Substitutions in a minibinder against Streptomyces DNA polymerase III subunit epsilon

The target was DNA polymerase III subunit epsilon from Streptomyces.

Target sequence: MAWHQELMVGFDLETTGTDPREARIVTAAVIEVRDGQVLGRREWLADPGVEIPADAVAVHGISTARATAEGHPADRVADSLADVLTTYWKTGVPVVAYNAAFDLTLLSAELHRYGLPSLRERLGGLDPAPVVDPYTIDRWADRYRRGKRNLEAVCAEYGVALDSAHDAGADALAAARLACAIAVRHPKVAALGPAELHLRQIEWYAAWAADFQSFLRRKGEADAVVDATWPVREFTAATP

Starting minibinder: SEERIKELINEAFEILAEYKEEKESYKAARSAWLSGSFSRSFASDILQAIMNLSLEPDVYDDVKDNLDQLEELLK

Predicted complex (target, then binder):
């Protein structure tokens, strides 16, 4: 049976910002999906311990006041989420996240911030795998397609419903269904097992990063570096 | 050819417009292009103005092939 017909979990975060090393979790969702059908749902609301900027509130609708009043402690949310994801990885279930390097780096930074075991430590020294990232896959499989590649635009391209954009549960479910739709449209993707697809995404992401770095250097940023690491980027404070 | 260079510049601005660029630098470059008379030197100045925009990775992905062709034609 092809991987996109087997159990997978969609994963998404809504956050305080766009830098995964500094931003905090506000909401999270993990959605069990098989053949496009929801089998289970886990959702979290965190008190991030910082003000949620107005532009982030405009995106996901969660105010600082609401997160403070109703959210669970941020360290407990990060710990619970990491435990859930690593339990799925230990049984070989792929974790699907749109632009996965953002969400997984952010979670890793949260774990580090609170002195909690890293994803790798929870996995006995193994890297988080398999990960399926529809953003990275679509960019490789349909490179020359014009238009935006945000979740909403790519869902529209593949005919996947997205009921409430920027809701973690809706986005997590849409990401999982999108992974299935991409595999249906692109036989080369469907033919790879989850472990092999994970390794190919590492290569595809690195090739893209090198290409973008070359562009930046040609336009005059001679020292430009684009992080080629996927699905978890470097989260050290030494990054400028 | 002149026609191809014009096509590529027009396409570049159309692509950039889809990202709802609100920056004054984008608007200024587009206005200069629409109001100027074509020359290879002028087209080269417009390409440089486009290159000087702060292009996010997703915008870059969409416009890259267009800009590469322009650079080659305007060498």

Every structure and outcome below was predicted by computer, and none has been confirmed by experiment.

1. The first mutant carried D65G in helix 4 of the binder, where the aspartate had formed a salt bridge with the target's R143 and rested against its Y144. The mutant was predicted to bind far less tightly than the starting sequence, which remained the working design. It could not be placed on the target with confidence, so there were no new contacts to read. Glycine offers no side chain for packing and tends to loosen helices, and either effect may have contributed.

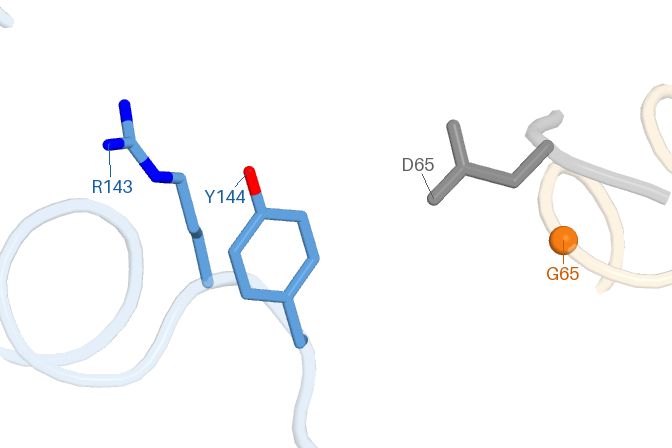
D65G beside target residues R143 and Y144, with the old side chain in gray, the new residue in orange and the target's residues in blue. The close-ups each come from a single predicted structure, whose polar contacts are dashed; the discussion ignores those that don't recur across predictions.

2. D65I replaced the same aspartate, the partner of target R143 and Y144, with a branched hydrocarbon side chain. Benchmarked against the working design, this mutant ranked far higher for predicted binding and took its place. The isoleucine gave up the salt bridge but still lay against Y144. Elsewhere, binder N66 gained a hydrogen bond to target R146, binder L55 moved from target F215 to K219, and binder L53 lost its backbone hydrogen bond to K219. A nonpolar surface against the Y144 ring was probably worth more here than a charge pair.

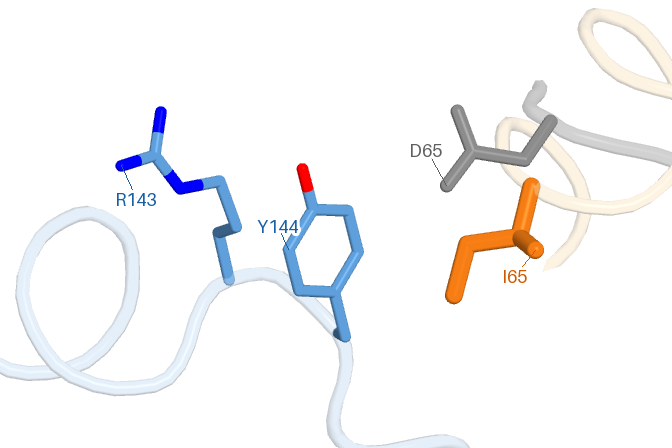
D65I, shown with target residues R143 and Y144.

3. P57M changed a helix 4 proline that had nestled against the target's aromatic W208 and F212. The substitution was a large loss for predicted binding and was dropped. No reliable arrangement of the complex emerged. The compact proline ring may have fitted those aromatics, or shaped the local backbone, in a way that a long, flexible methionine could not.

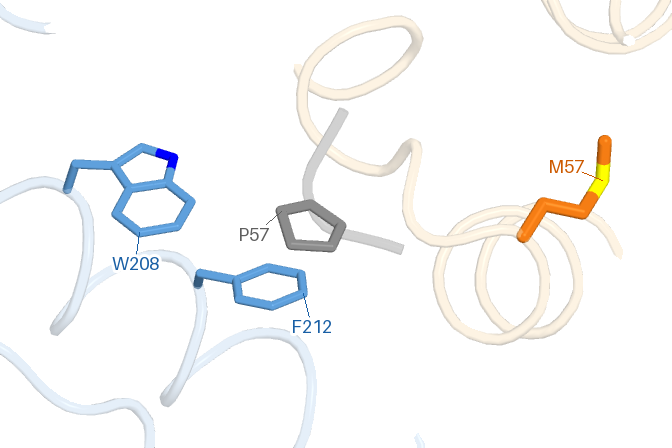
P57M overlaid on the earlier design's pose, with target residues W208 and F212.

4. K64H put a histidine in helix 4 where lysine had made a salt bridge with target D211. In sum, the prediction was a roughly neutral change, and the working design kept its lysine. The histidine leaned on target R143 instead of pairing with D211, while binder L55 picked up contacts with target F215 and L216. Either the salt bridge was worth little or the new packing made up for it.

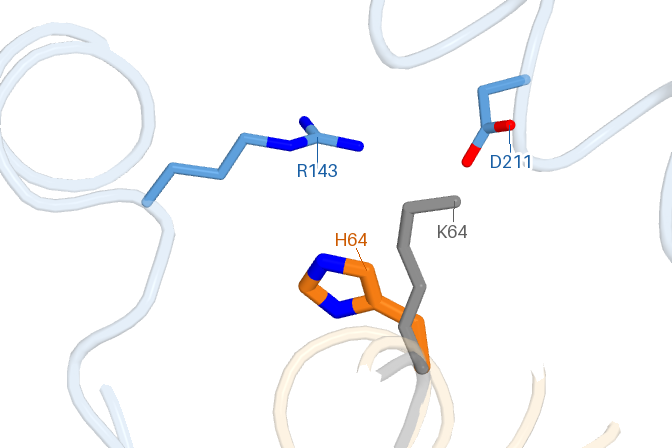
K64H between target residues R143 and D211.

5. K64R exchanged that lysine, the partner of target D211, for a larger residue of the same charge. The computed effect on binding was strongly negative, so lysine stayed. Arginine preserved the salt bridge, but binder Y60 lost its packing against D211. Around target R146, the binder lost a contact from I15, gained one from I65 and brought its positively charged R4 close. These indirect changes may have been costly, since the contact at position 64 itself did not explain the result.

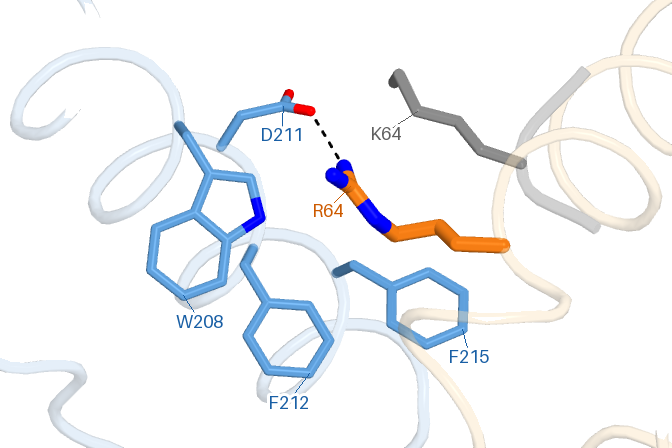
K64R with target residues W208, D211, F212 and F215.

6. I65Y placed an aromatic ring where isoleucine had touched target Y144. The modelled complex was tighter than that of the working design, and Y65 was carried forward. The tyrosine also lay against Y144, while binder L55 regained target F215 and binder K64 settled against target R143 despite their like charges. Binder E11 and N66 lost their polar links to target R146. A broad ring plausibly made a better partner for Y144 than a branched aliphatic chain did.

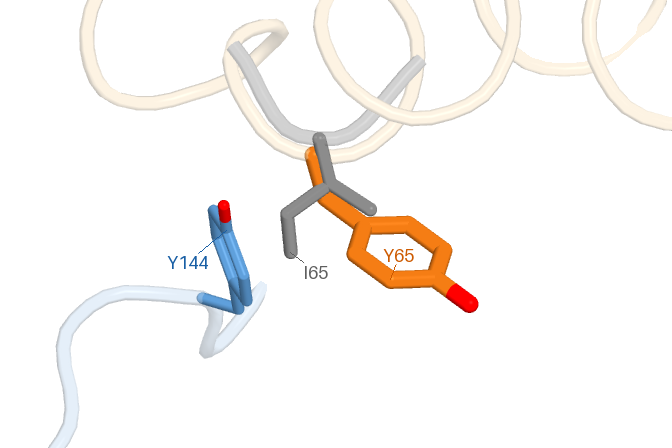
I65Y next to target residue Y144.

7. Y60F removed the hydroxyl from a helix 4 tyrosine that had hydrogen-bonded to target D211 and pressed against F212 and F215. Set beside the working design, the mutant ranked far lower for predicted binding and was not kept. Phenylalanine still touched D211, F212 and F215, but could not form the hydrogen bond. With the ring contacts preserved, that missing bond was the likeliest cause.

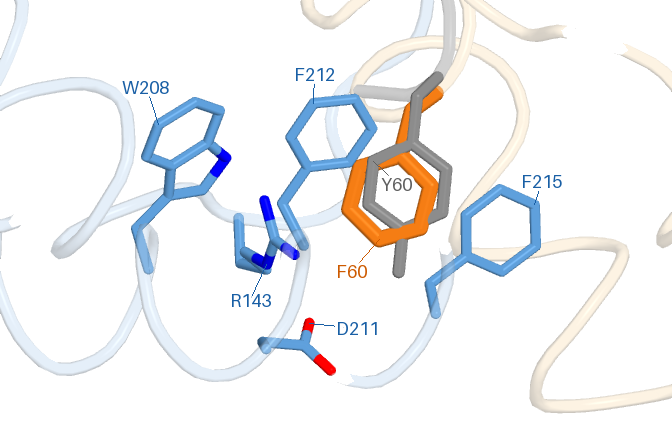
Y60F among target residues R143, W208, D211, F212 and F215.

8. K64Q substituted a neutral amide for the lysine, which by now lay along target R143 and Y144 as well as pairing with D211. This was a heavy loss for modelled binding, and the working design stood. Glutamine kept the Y144 contact and hydrogen-bonded to D211, but no longer touched R143. Loss of the salt bridge alone was a poor explanation, because histidine had done without it. Giving up both that bridge and the packing against R143 may have been what mattered.

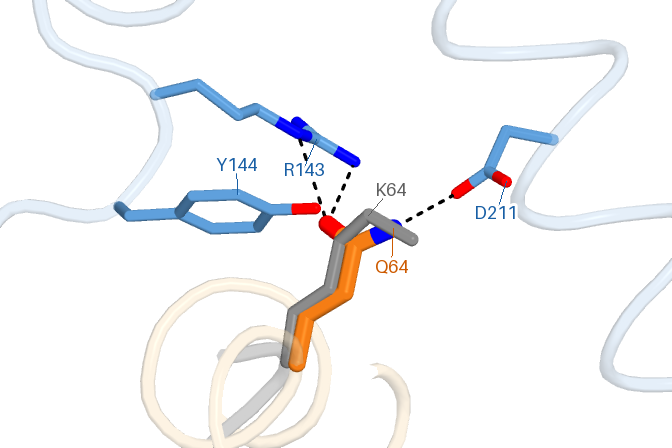
K64Q with target residues R143, Y144 and D211.

9. Y65L swapped the tyrosine that faced target Y144 for a leucine. The predicted result amounted to a major setback, so tyrosine was retained. Leucine still reached Y144, but binder K64 lost its contact with that residue and binder D68 lost its hydrogen bond to it. The ring at position 65 may therefore have helped hold Y144 where neighboring binder side chains could also engage it.

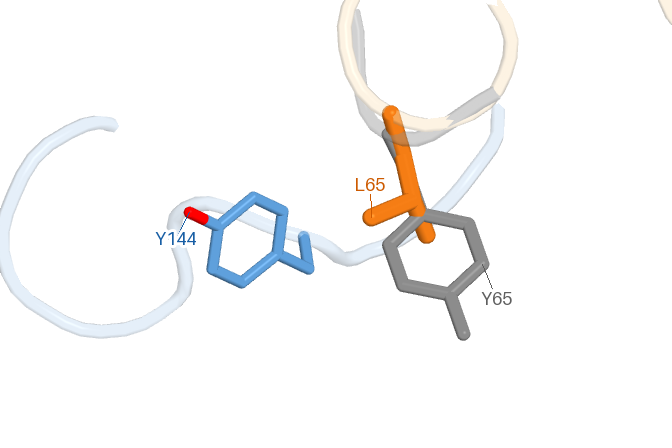
Y65L beside target residue Y144.

10. D61E lengthened a helix 4 aspartate that had formed a salt bridge with target R139 and had both touched and hydrogen-bonded to target W208. Its effect on predicted binding was sharply negative, and it was set aside. Glutamate kept the hydrogen bond, but met R139 without a salt bridge and brought its charge near the target's acidic D211. Binder K64 also lost its packing against target R143. The extra methylene apparently carried the carboxylate beyond its favorable spot.

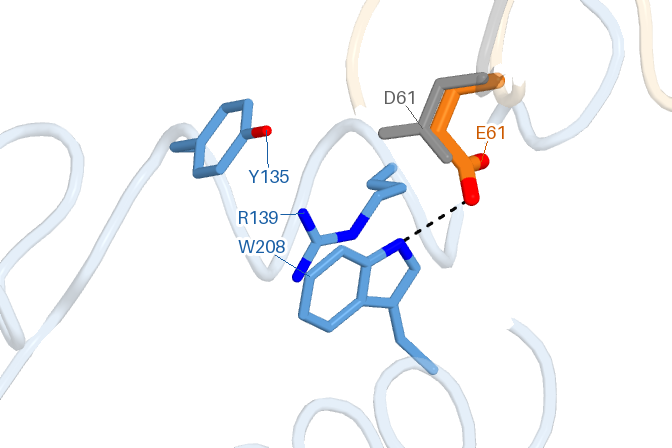
D61E with target residues Y135, R139 and W208.

11. Y60L took away both the hydroxyl that bonded to target D211 and the ring that met target F212 and F215. The mutant was expected to bind much more weakly than the working design, which kept Y60. Its position on the target was too uncertain for contacts to be assigned. As with phenylalanine, the missing hydroxyl probably hurt, and leucine may also have covered the target's aromatic surface less well.

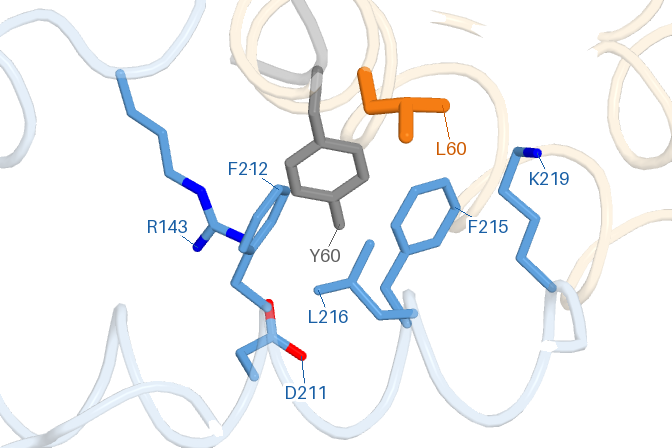
Y60L with target residues R143, D211, F212, F215, L216 and K219.

12. D61T put a neutral, branched residue in place of the aspartate that engaged target R139 and W208. Compared with the working design, it ranked far lower for computed binding and was discarded. Threonine hydrogen-bonded to W208 and touched R139, but offered it no charge. The binder shifted, losing the contacts of its I15 and Y19 and the hydrogen bond of its D62 with the target loop from R146 to K148, while its E11 and E18 formed salt bridges there. Like D61E, this suggested that the W208 bond could not stand in for the salt bridge to R139.

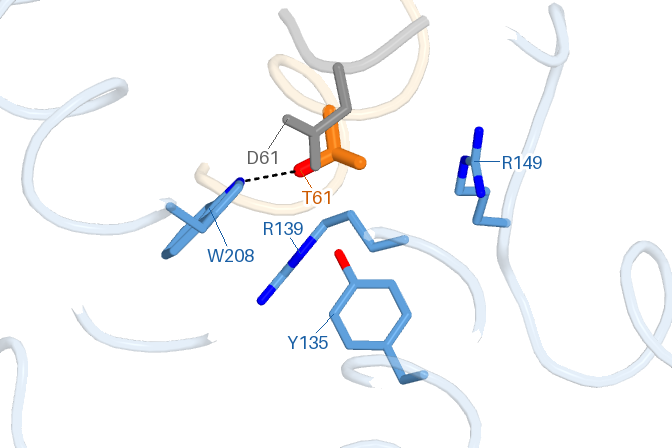
D61T with target residues Y135, R139, R149 and W208.

13. D62K reversed the charge of a helix 4 aspartate that had sat against target G147 and hydrogen-bonded to its backbone. It was a large loss for predicted binding, so D62 remained. Lysine also bonded to that backbone and reached target R145 and R146, but came close to the positive charge of target R149. Among other rearrangements, binder D61 lost its salt bridge with target R139 and binder D68 its bond to target Y144. Another positive charge was probably a poor match for so basic a loop.

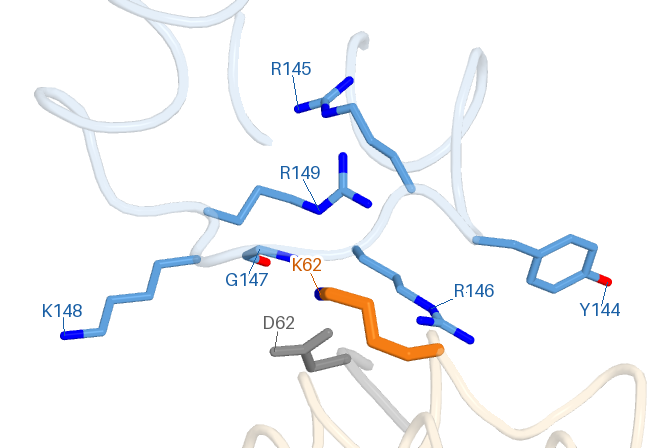
D62K along target residues Y144, R145, R146, G147, K148 and R149.

14. D68K reversed a charge farther along helix 4, where the aspartate had hydrogen-bonded to target Y144. Overall, the prediction was a substantial setback, and the aspartate was kept. The new lysine formed a salt bridge with target D211 in place of the bond to Y144, and binder K64 drew away from target R143. Since K64 already paired with D211, another partner for it likely added too little to repay those losses.

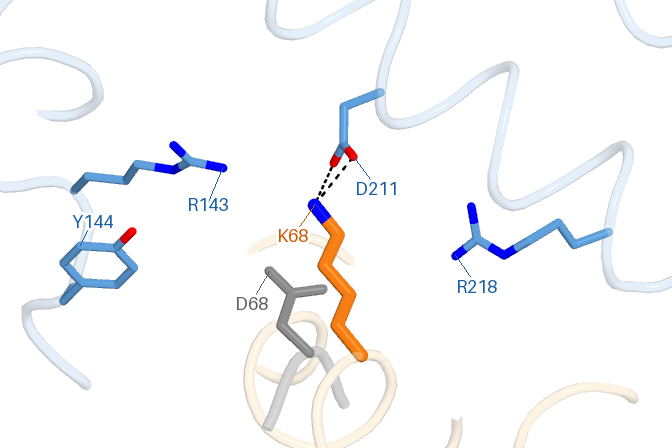
D68K with target residues R143, Y144, D211 and R218.

15. L55A trimmed a leucine in helix 3 of the binder that had rested on target F215. The modelled effect on binding was strongly positive, and this mutant became the working design. Alanine touched target K219, and more of helix 3 joined in: binder Q48 hydrogen-bonded to the K219 backbone, binder N52 packed against K219, and binder M51 reached target R218. The smaller side chain seemed to let the helix settle closer, while other binder residues still covered F215.

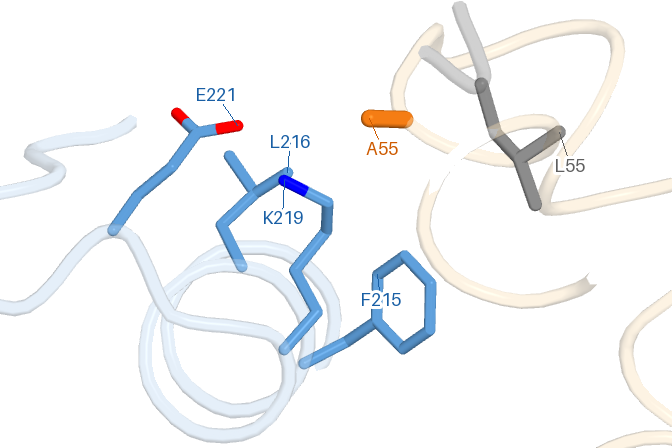
L55A with target residues F215, L216, K219 and E221.

16. K64I introduced a nonpolar side chain where lysine had paired with target D211 and lain against target R143 and Y144. The mutant was predicted to bind about as tightly as the working design, which was left unchanged. Isoleucine kept the packing against R143 and Y144 without the salt bridge, and binder Y60 lost its packing against D211. Keeping contact with R143 while removing the repulsion from it may have offset the lost charge pair.

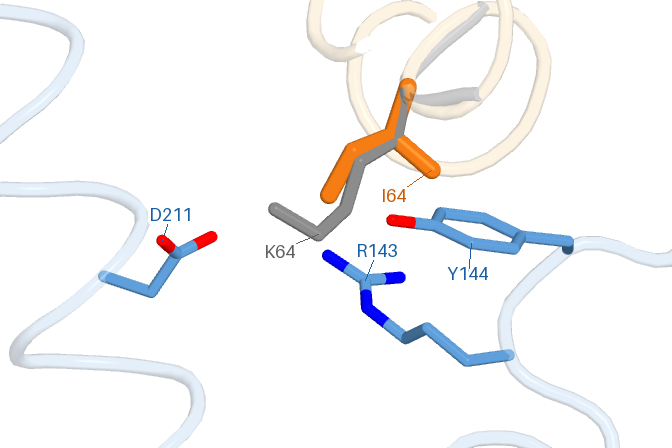
K64I with target residues R143, Y144 and D211.

The best design overall differed from the start by L55A and D65Y. It was predicted to bind far better than the starting sequence, and its interface was modelled with confidence.

Final minibinder: SEERIKELINEAFEILAEYKEEKESYKAARSAWLSGSFSRSFASDILQAIMNLSAEPDVYDDVKYNLDQLEELLK

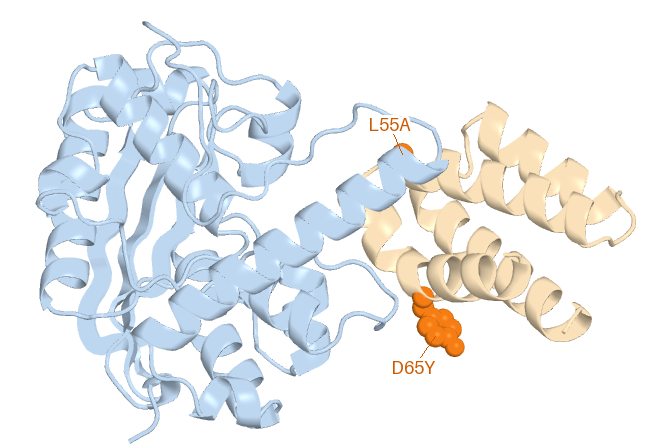
The whole final complex, with the target in pale blue, the binder in pale orange and the substituted side chains, A55 and Y65, as orange spheres.

The predictions favored a binder whose helix 4 combined ring packing with precisely placed polar groups. Proline at 57 met target W208 and F212, and tyrosine at 60 covered target F212 and F215 while bonding to D211 through its hydroxyl. At 65, facing target Y144, tyrosine did best of the residues tried, and isoleucine also beat aspartate. Aspartate was preferred at 61 for target R139 and W208, at 62 for the backbone of target G147, and at 68 for target Y144. In helix 3, a small alanine at 55 was favored over leucine, probably because it let its neighbors reach target R218 and K219.

Binder position 64 accepted lysine, histidine or isoleucine, each able to lie against target R143, but not arginine or glutamine. The predictions also argued against methionine at 57, losing the hydroxyl at 60, lengthening or neutralizing the acid at 61, lysine at 62 or 68, and glycine or leucine at 65. Chemical similarity was no safeguard, since Y60F, D61E and K64R all sharply reduced predicted binding.